Designing an antibody against the helicase BRR2

The target is a segment of BRR2, a pre-mRNA-splicing helicase from the Fusarium incarnatum-equiseti species complex.

Target sequence: MEDITYRPRTAATRAIFDSIITIVANNLGDVPHEVVCSTADAVLEYLKDDNIKGLDKKREVDDILGVTLRPKQWNGLVALGKKITDYGAQDDDENNSTA

Starting antibody Fv: VH: QVQLVQSGAEVKKPGASVKVSCKASGYTFSFPRLSWVRQAPGQGLEWMGVINVKGNTKYAQKLQGRVTMTTDTSTSTAYMELRSLRSDDTAVYYCAREYFRGFDVWGQGTTVTVSS VL: DIQMTQSPSSLSASVGDRVTITCRASEDVYNWLSWYQQKPGKAPKLLIYAIDRLQTGVPSRFSGSGSGTDFTLTISSLQPEDFATYYCQQGYSGSTFGQGTKLEIK

Predicted complex (target, then binder):
Amino acid sequence: MEDITYRPRTAATRAIFDSIITIVANNLGDVPHEVVCSTADAVLEYLKDDNIKGLDKKREVDDILGVTLRPKQWNGLVALGKKITDYGAQDDDENNSTA
Amino acid sequence: QVQLVQSGAEVKKPGASVKVSCKASGYTFSFPRLSWVRQAPGQGLEWMGVINVKGNTKYAQKLQGRVTMTTDTSTSTAYMELRSLRSDDTAVYYCAREYFRGFDVWGQGTTVTVSS
Amino acid sequence: DIQMTQSPSSLSASVGDRVTITCRASEDVYNWLSWYQQKPGKAPKLLIYAIDRLQTGVPSRFSGSGSGTDFTLTISSLQPEDFATYYCQQGYSGSTFGQGTKLEIK
């Protein structure tokens, strides 16, 4: 499978990504599941990036979702992004991480 | 492979409108944000605007009032309509998927010719 | 609106040369700077995004650098297939492209 959508490799990273999908689905409303998954992938890439500057992460995610996330929703996403980054290092260790 | 496939070439008179479509081709594809970019013959690239999956738009100030961008997420198709065409709207029109504010997937382009 | 100014507008070089193209923004664009290659009759191709991140499938001879308002695309050893027009693009506020740099074979 080409690297179009984040593909978690452990039960832990899968559960974290499913939680991100749920938050995204709840904010996008009635759109196809494929759109929800692709949007969650984009949100995850912003959440994982430690070098984003100028535009804060929340503003980018709000723009992608077409909403203004309430503080509880935003803080939840930030926590999930941190968790998946931490567990992502474990994913790399457990697999042949490069071609 | 995921591709953006655009509608065919158009020839229009000044004052008319044109509506260009952009459809994802291949397996599952989605665009959290999709931009339209045009290029007049022998000229550089000009960003026209962006639309997100919920239909929120931002247009280049130069085109505000003449352009409407829409999407149909059920068919993974985006549309750009440019009204009140002028001869200087003659260009190739591209749709492009945004990722990290860059454009990583581009349609093949749609030539629009506006001539009297 | 943020203006993007490329330098030079055109450039002649030989295969194997190191080529540098610069891009200046009228105000800070932070990380939101990308580079594209375009050949006649084709859509642009993304080379670099977020200043220095290489797009999948782009050869490692391409690199990006810079910060704030001043950015550079470098081709370390020019190949025959690299003769094209190159554009920078800011994505911080809407989007704006530079005017392009045409790279020709000497």

The site is a largely helical surface where acidic residues such as Glu45, Asp49, Glu60 and Asp63 lie beside hydrophobic ones such as Leu28, Val35 and Ile52. H: and L: mark the antibody's heavy and light chains, each numbered sequentially; unprefixed residues belong to the target. All structures and binding effects here come from computer prediction, not laboratory measurement. Each mutant is built on and compared with the working design, the best so far.

Problem: What follows from arginine in place of H:Thr28, tyrosine in place of H:Arg101 and histidine in place of L:Trp32?

Solution: Predicted binding is about unchanged, so the working design stays. H:Arg28 meets Thr5 instead of Glu34. H:Tyr101 trades salt bridges with Glu60 and Asp63 for packing on Tyr46 and Ile52, which the light-chain tryptophan covered, while L:His32 lies against Glu60. The two positions roughly exchange partners, perhaps balancing out.

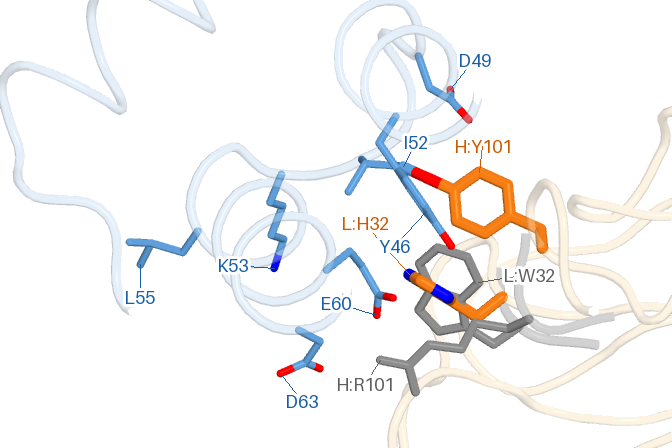
Tyrosine in place of H:Arg101 and histidine in place of L:Trp32 near Tyr46 and Glu60, with old side chains gray, new ones orange and target residues blue. Here and below, any dashes link polar atoms that lie close in one sampled model; some don't hold up in repeat predictions, and the text doesn't count them.

Problem: How do proline in place of H:Tyr27, valine in place of H:Phe29 and isoleucine in place of H:Val53 fare?

Solution: This mutant is predicted to bind much more tightly and becomes the working design. In CDR-H1, H:Val29 rests on Glu34 and Val35 and hydrogen-bonds through its backbone to Ser38, where phenylalanine had no steady partner. In CDR-H2, the longer H:Ile53 reaches hydrophobic Leu28 and Leu65 instead of Val35. H:Pro27 only grazes Glu34. Better packing plausibly explains the shared gain.

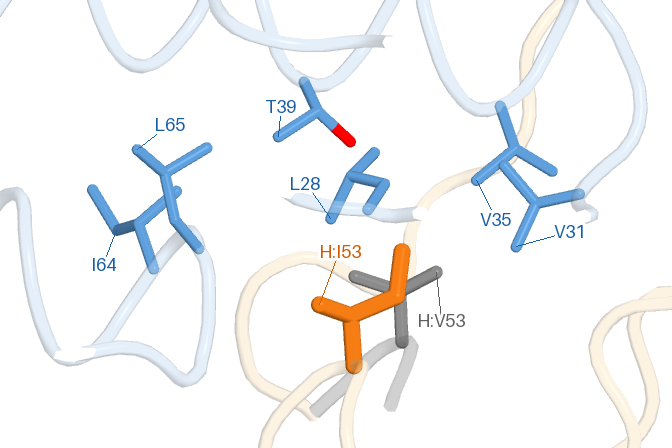
Isoleucine in place of H:Val53, with Leu28, Val35 and Leu65.

Problem: What about alanine in place of H:Thr28, aspartate in place of H:Val29 and alanine in place of H:Pro32?

Solution: The combination is expected to hurt badly. H:Asp29 loses valine's contacts, possibly repelled by Glu34. The small alanines scarcely reach the target, whereas threonine lay against Ser38 and proline against Ala42 and Ile64.

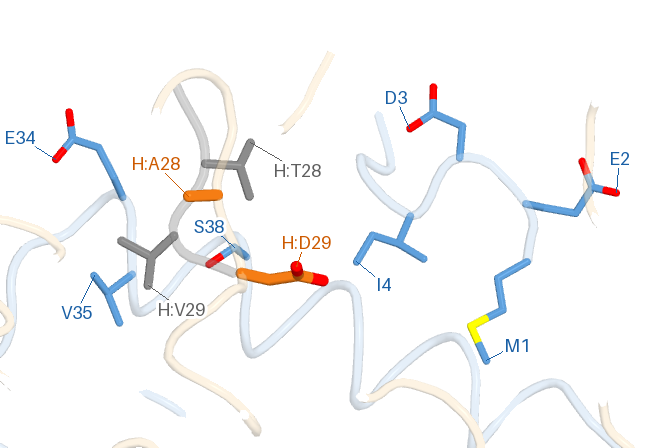
Alanine in place of H:Thr28 and aspartate in place of H:Val29, with Glu34, Val35 and Ser38.

Problem: What comes of isoleucine in place of H:Thr28, serine in place of H:Phe100 and glycine in place of H:Arg101?

Solution: Much weaker binding is predicted, with no reliable placement of the antibody. CDR-H3 gives up a ring that covered Glu45, Tyr46 and Asp49 and a charge paired with Glu60, probably too much to lose together.

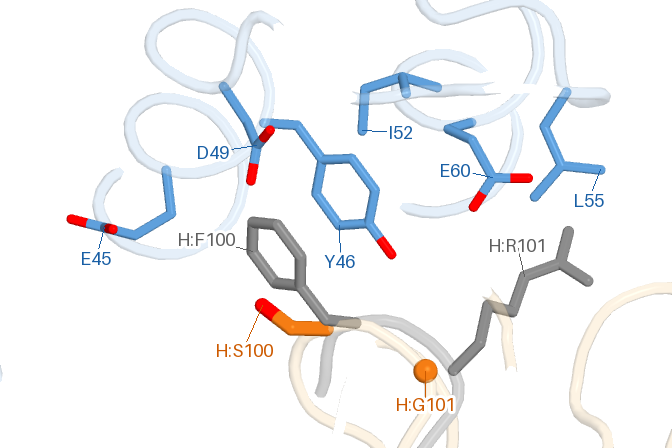
Serine in place of H:Phe100 and glycine in place of H:Arg101, overlaid on the earlier pose near Tyr46 and Glu60.

Problem: How does the antibody respond to phenylalanine in place of H:Val29 and lysine in place of L:Arg53?

Solution: The pair is computed to be strongly unfavorable. H:Phe29 keeps the backbone bond to Ser38 but leaves Glu34 and Val35. In CDR-L2, lysine touches Asn51 instead of bridging to Asp49, suggesting that positive charge alone cannot replace arginine's reach and shape.

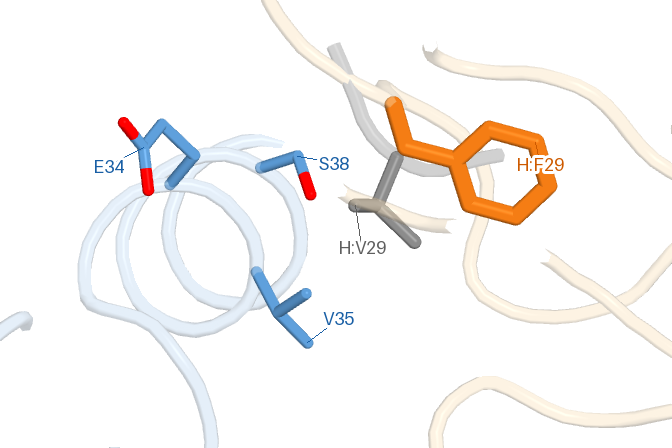
Phenylalanine in place of H:Val29, with Glu34, Val35 and Ser38.

Problem: What happens with leucine in place of H:Pro27, proline in place of H:Ile53 and phenylalanine in place of L:Asn31?

Solution: These mutations are expected to hurt greatly, and the modelled arrangement becomes uncertain. Proline may distort CDR-H2 where isoleucine met Leu28 and Leu65, and phenylalanine's side chain cannot reproduce asparagine's hydrogen bond to the Asn51 backbone.

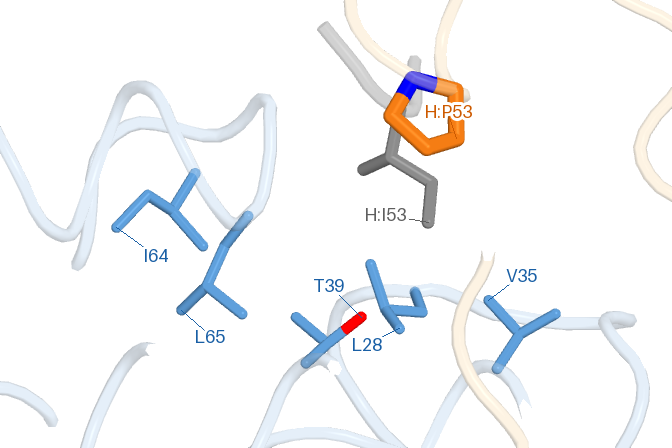
Proline in place of H:Ile53, overlaid on the earlier pose near Leu28 and Leu65.

Problem: Where do proline in place of H:Tyr99, methionine in place of H:Phe100 and phenylalanine in place of L:Tyr92 lead?

Solution: The mutant is predicted to bind far more weakly, without a trustworthy pose. Both CDR-H3 rings lay against Glu45, and L:Tyr92 against Gly54 and Leu55. Losing the heavy-chain rings while constraining their loop may be responsible.

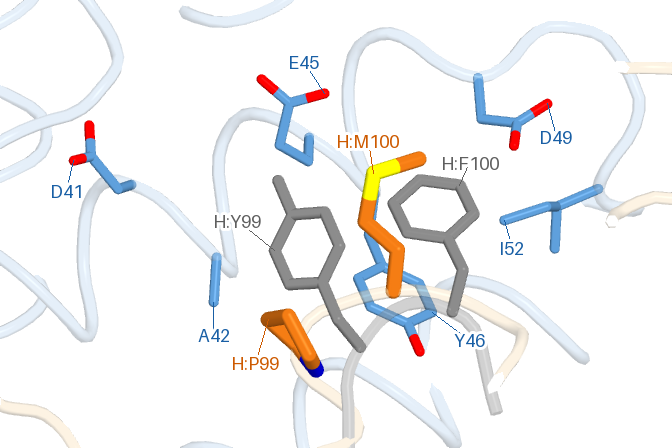
Proline in place of H:Tyr99 and methionine in place of H:Phe100, with Glu45, Tyr46 and Asp49.

Problem: What is the effect of arginine in place of H:Tyr99, tyrosine in place of H:Phe100 and glutamine in place of L:Tyr30?

Solution: The set is computed to be favorable and is carried forward. H:Arg99 turns simple packing on Glu45 into a salt bridge, touches Met1 and hydrogen-bonds to the Glu2 backbone. H:Tyr100 keeps the ring's contacts, adds Met1 and Ile52, and hydrogen-bonds to Asp49 and, through its backbone, Tyr46. These polar matches apparently outweigh L:Gln30's looser contact with Lys53.

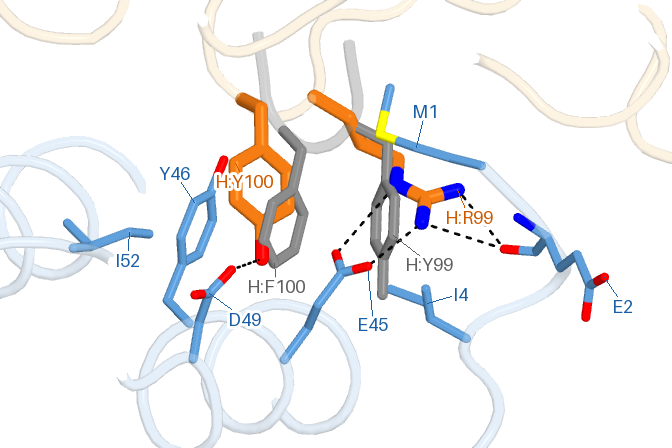
Arginine in place of H:Tyr99 and tyrosine in place of H:Phe100, with Met1, Glu45 and Asp49.

Problem: What results from tyrosine in place of H:Arg99, tyrosine in place of L:Gln30 and lysine in place of L:Arg53?

Solution: Weaker binding is predicted. The pose shifts, and the salt bridges from H:Arg99 to Glu45 and L:Arg53 to Asp49 disappear. The restored tyrosines pack, H:Tyr99 on Ile4, Ala42 and Glu45 and L:Tyr30 on Lys53 and Gly54, but seemingly cannot compensate.

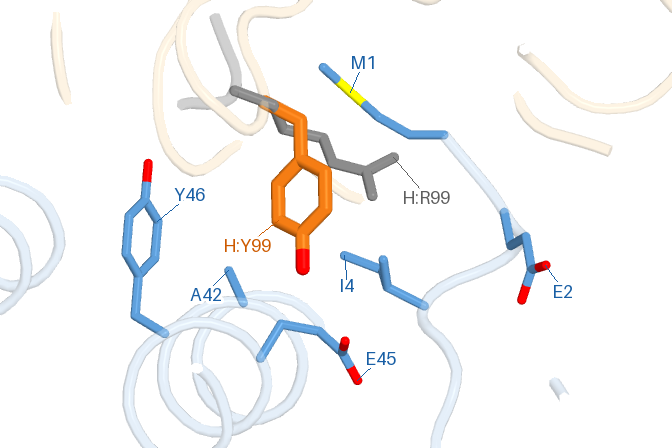
Tyrosine in place of H:Arg99, with Ile4, Ala42 and Glu45.

Problem: How do phenylalanine in place of H:Lys54 and valine in place of H:Tyr100 perform?

Solution: They are expected to hurt severely, leaving no dependable pose. Phenylalanine lacks the amino group suited to bonding with the Asn27 and Gly66 backbones, and valine is probably too short to cover Tyr46 and Ile52.

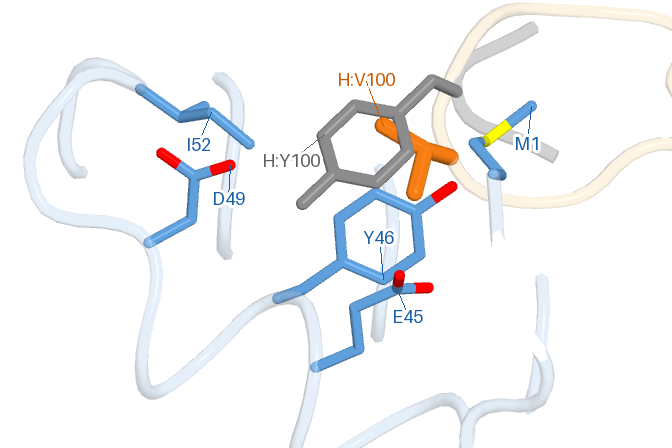
Valine in place of H:Tyr100, overlaid on the earlier pose near Tyr46, Asp49 and Ile52.

Problem: What do arginine in place of H:Thr28 and tyrosine in place of L:Ser93 bring?

Solution: The pair is expected to help and joins the working design. Threonine merely brushed Ser38, but H:Arg28 rests on Thr5, bonds to the Cys37 backbone and forms a salt bridge with Asp41. L:Tyr93, like serine, only skims Arg59. The contacts point toward arginine, although it is not tested alone and lacked this bridge in the first mutant.

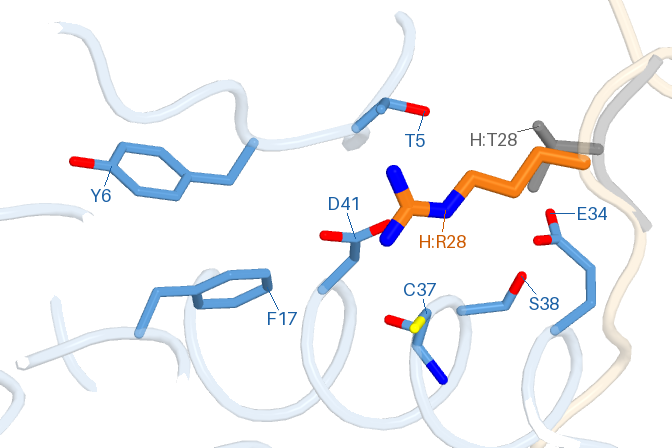
Arginine in place of H:Thr28, with Thr5, Cys37 and Asp41.

Problem: What about phenylalanine in place of H:Tyr100, isoleucine in place of L:Tyr49 and arginine in place of L:Tyr93?

Solution: This is computed to be highly unfavorable. Without the hydroxyl, H:Phe100 retains most packing but loses the Asp49 hydrogen bond. It also leaves Met1, as do the framework's L:Ile49 and the unchanged H:Arg99, so the target's N-terminus appears less well held. L:Arg93 finds no partner.

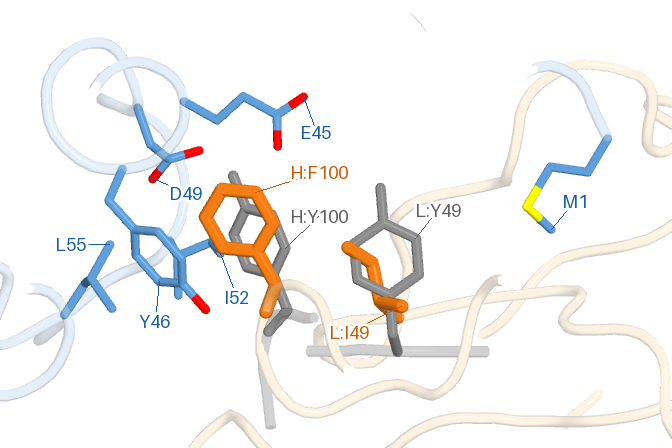
Phenylalanine in place of H:Tyr100 and isoleucine in place of L:Tyr49, with Met1 and Asp49.

Problem: What follows from tyrosine in place of H:Arg28 and tryptophan in place of H:Asp104?

Solution: The antibody is predicted to bind much more weakly. Neither ring makes steady contact, so the Asp41 bridge and aspartate's contact with Met1 vanish. H:Arg99 and H:Tyr100 also leave Met1, perhaps because tryptophan disturbs CDR-H3.

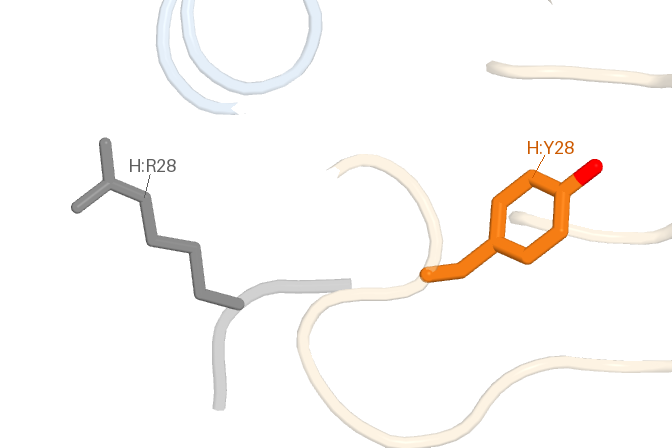
Tyrosine in place of H:Arg28, with the old binder overlaid on the new pose and no target residue near enough to draw.

Problem: How do threonine in place of H:Arg28, phenylalanine in place of H:Val29 and arginine in place of H:Tyr100 fare?

Solution: Together they are expected to hurt. Threonine forfeits the Asp41 bridge, and H:Arg100 keeps only Glu45 from tyrosine's broad footprint, suggesting that this acidic spot still needs a ring. H:Phe29 gains Val35, apparently too little to offset that.

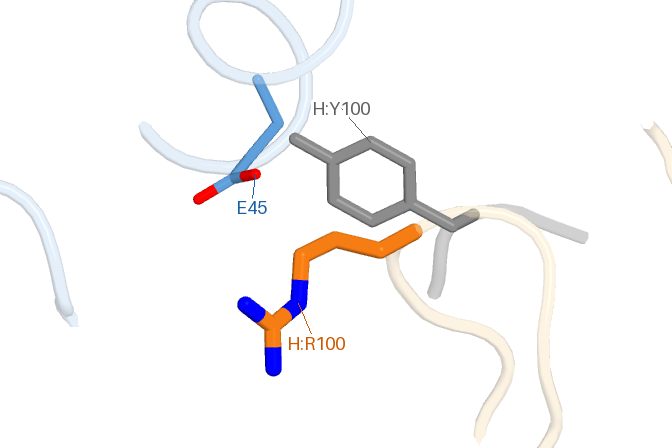
Arginine in place of H:Tyr100 beside Glu45, with the old binder overlaid on the new pose.

Problem: What happens with glycine in place of H:Arg28 and serine in place of L:Arg53?

Solution: The computed effect is very unfavorable, and no convincing complex emerges. Neither small, neutral replacement can form a salt bridge, so losing the links to both Asp41 and Asp49 is the likely cause.

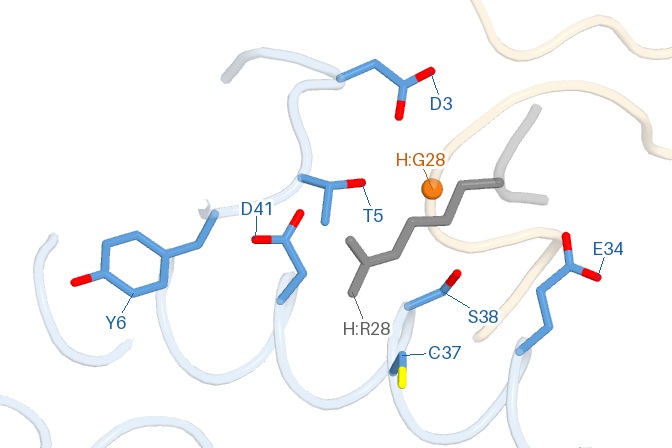
Glycine in place of H:Arg28, with Thr5, Cys37 and Asp41.

Problem: What comes of serine in place of H:Arg28 and valine in place of L:Tyr92?

Solution: Far weaker binding is predicted. Serine just brushes Ser38, abandoning Thr5, Cys37 and Asp41. In CDR-L3, valine loses tyrosine's packing and backbone hydrogen bond with Arg59. Both replacements seem too short.

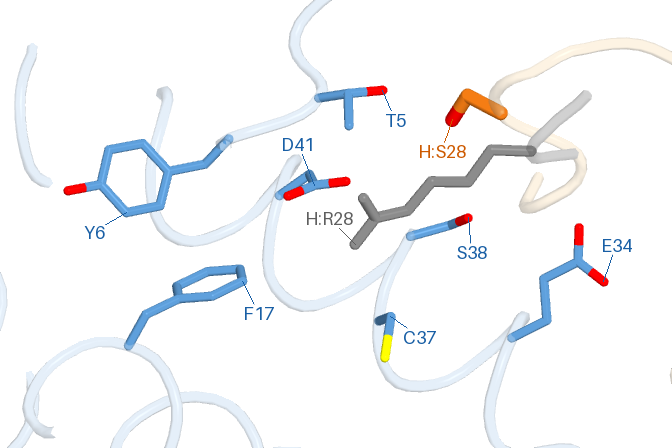
Serine in place of H:Arg28, with Thr5, Ser38 and Asp41.

The best design overall carries H:Pro27, H:Arg28, H:Val29, H:Ile53, H:Arg99, H:Tyr100, L:Gln30 and L:Tyr93. It is predicted, with a confidently modelled interface, to bind much more tightly than the starting antibody.

Final sequence: VH: QVQLVQSGAEVKKPGASVKVSCKASGPRVSFPRLSWVRQAPGQGLEWMGVINIKGNTKYAQKLQGRVTMTTDTSTSTAYMELRSLRSDDTAVYYCARERYRGFDVWGQGTTVTVSS VL: DIQMTQSPSSLSASVGDRVTITCRASEDVQNWLSWYQQKPGKAPKLLIYAIDRLQTGVPSRFSGSGSGTDFTLTISSLQPEDFATYYCQQGYYGSTFGQGTKLEIK

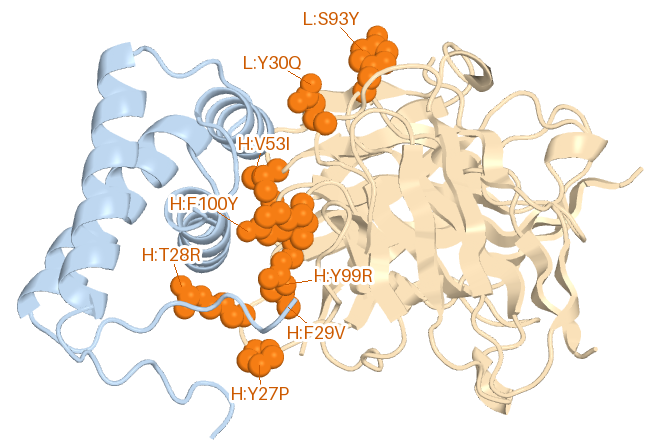
The final complex, with the target pale blue, the antibody pale orange and side chains differing from the start as orange spheres.

The predictions favor arginines facing the target's acidic residues: H:Arg28 at Asp41, H:Arg99 at Glu45, L:Arg53 at Asp49 and, less decisively, H:Arg101 at Glu60 and Asp63. They favor H:Tyr100, whose ring covers Tyr46 and Ile52 while its hydroxyl can bond to Asp49, and aromatic support from L:Tyr49 at Met1 and L:Tyr92 at Arg59. Near Leu28 and Val35, they favor branched hydrophobic H:Ile53 and H:Val29, with H:Lys54 bonding to the backbone nearby.

Since mutations came in groups, individual roles remain inferences. The predictions argue against shrinking these anchors, exchanging L:Arg53 for lysine, putting an acid beside Glu34, introducing proline at H:Ile53 or H:Arg99, and disturbing the contacts around Met1.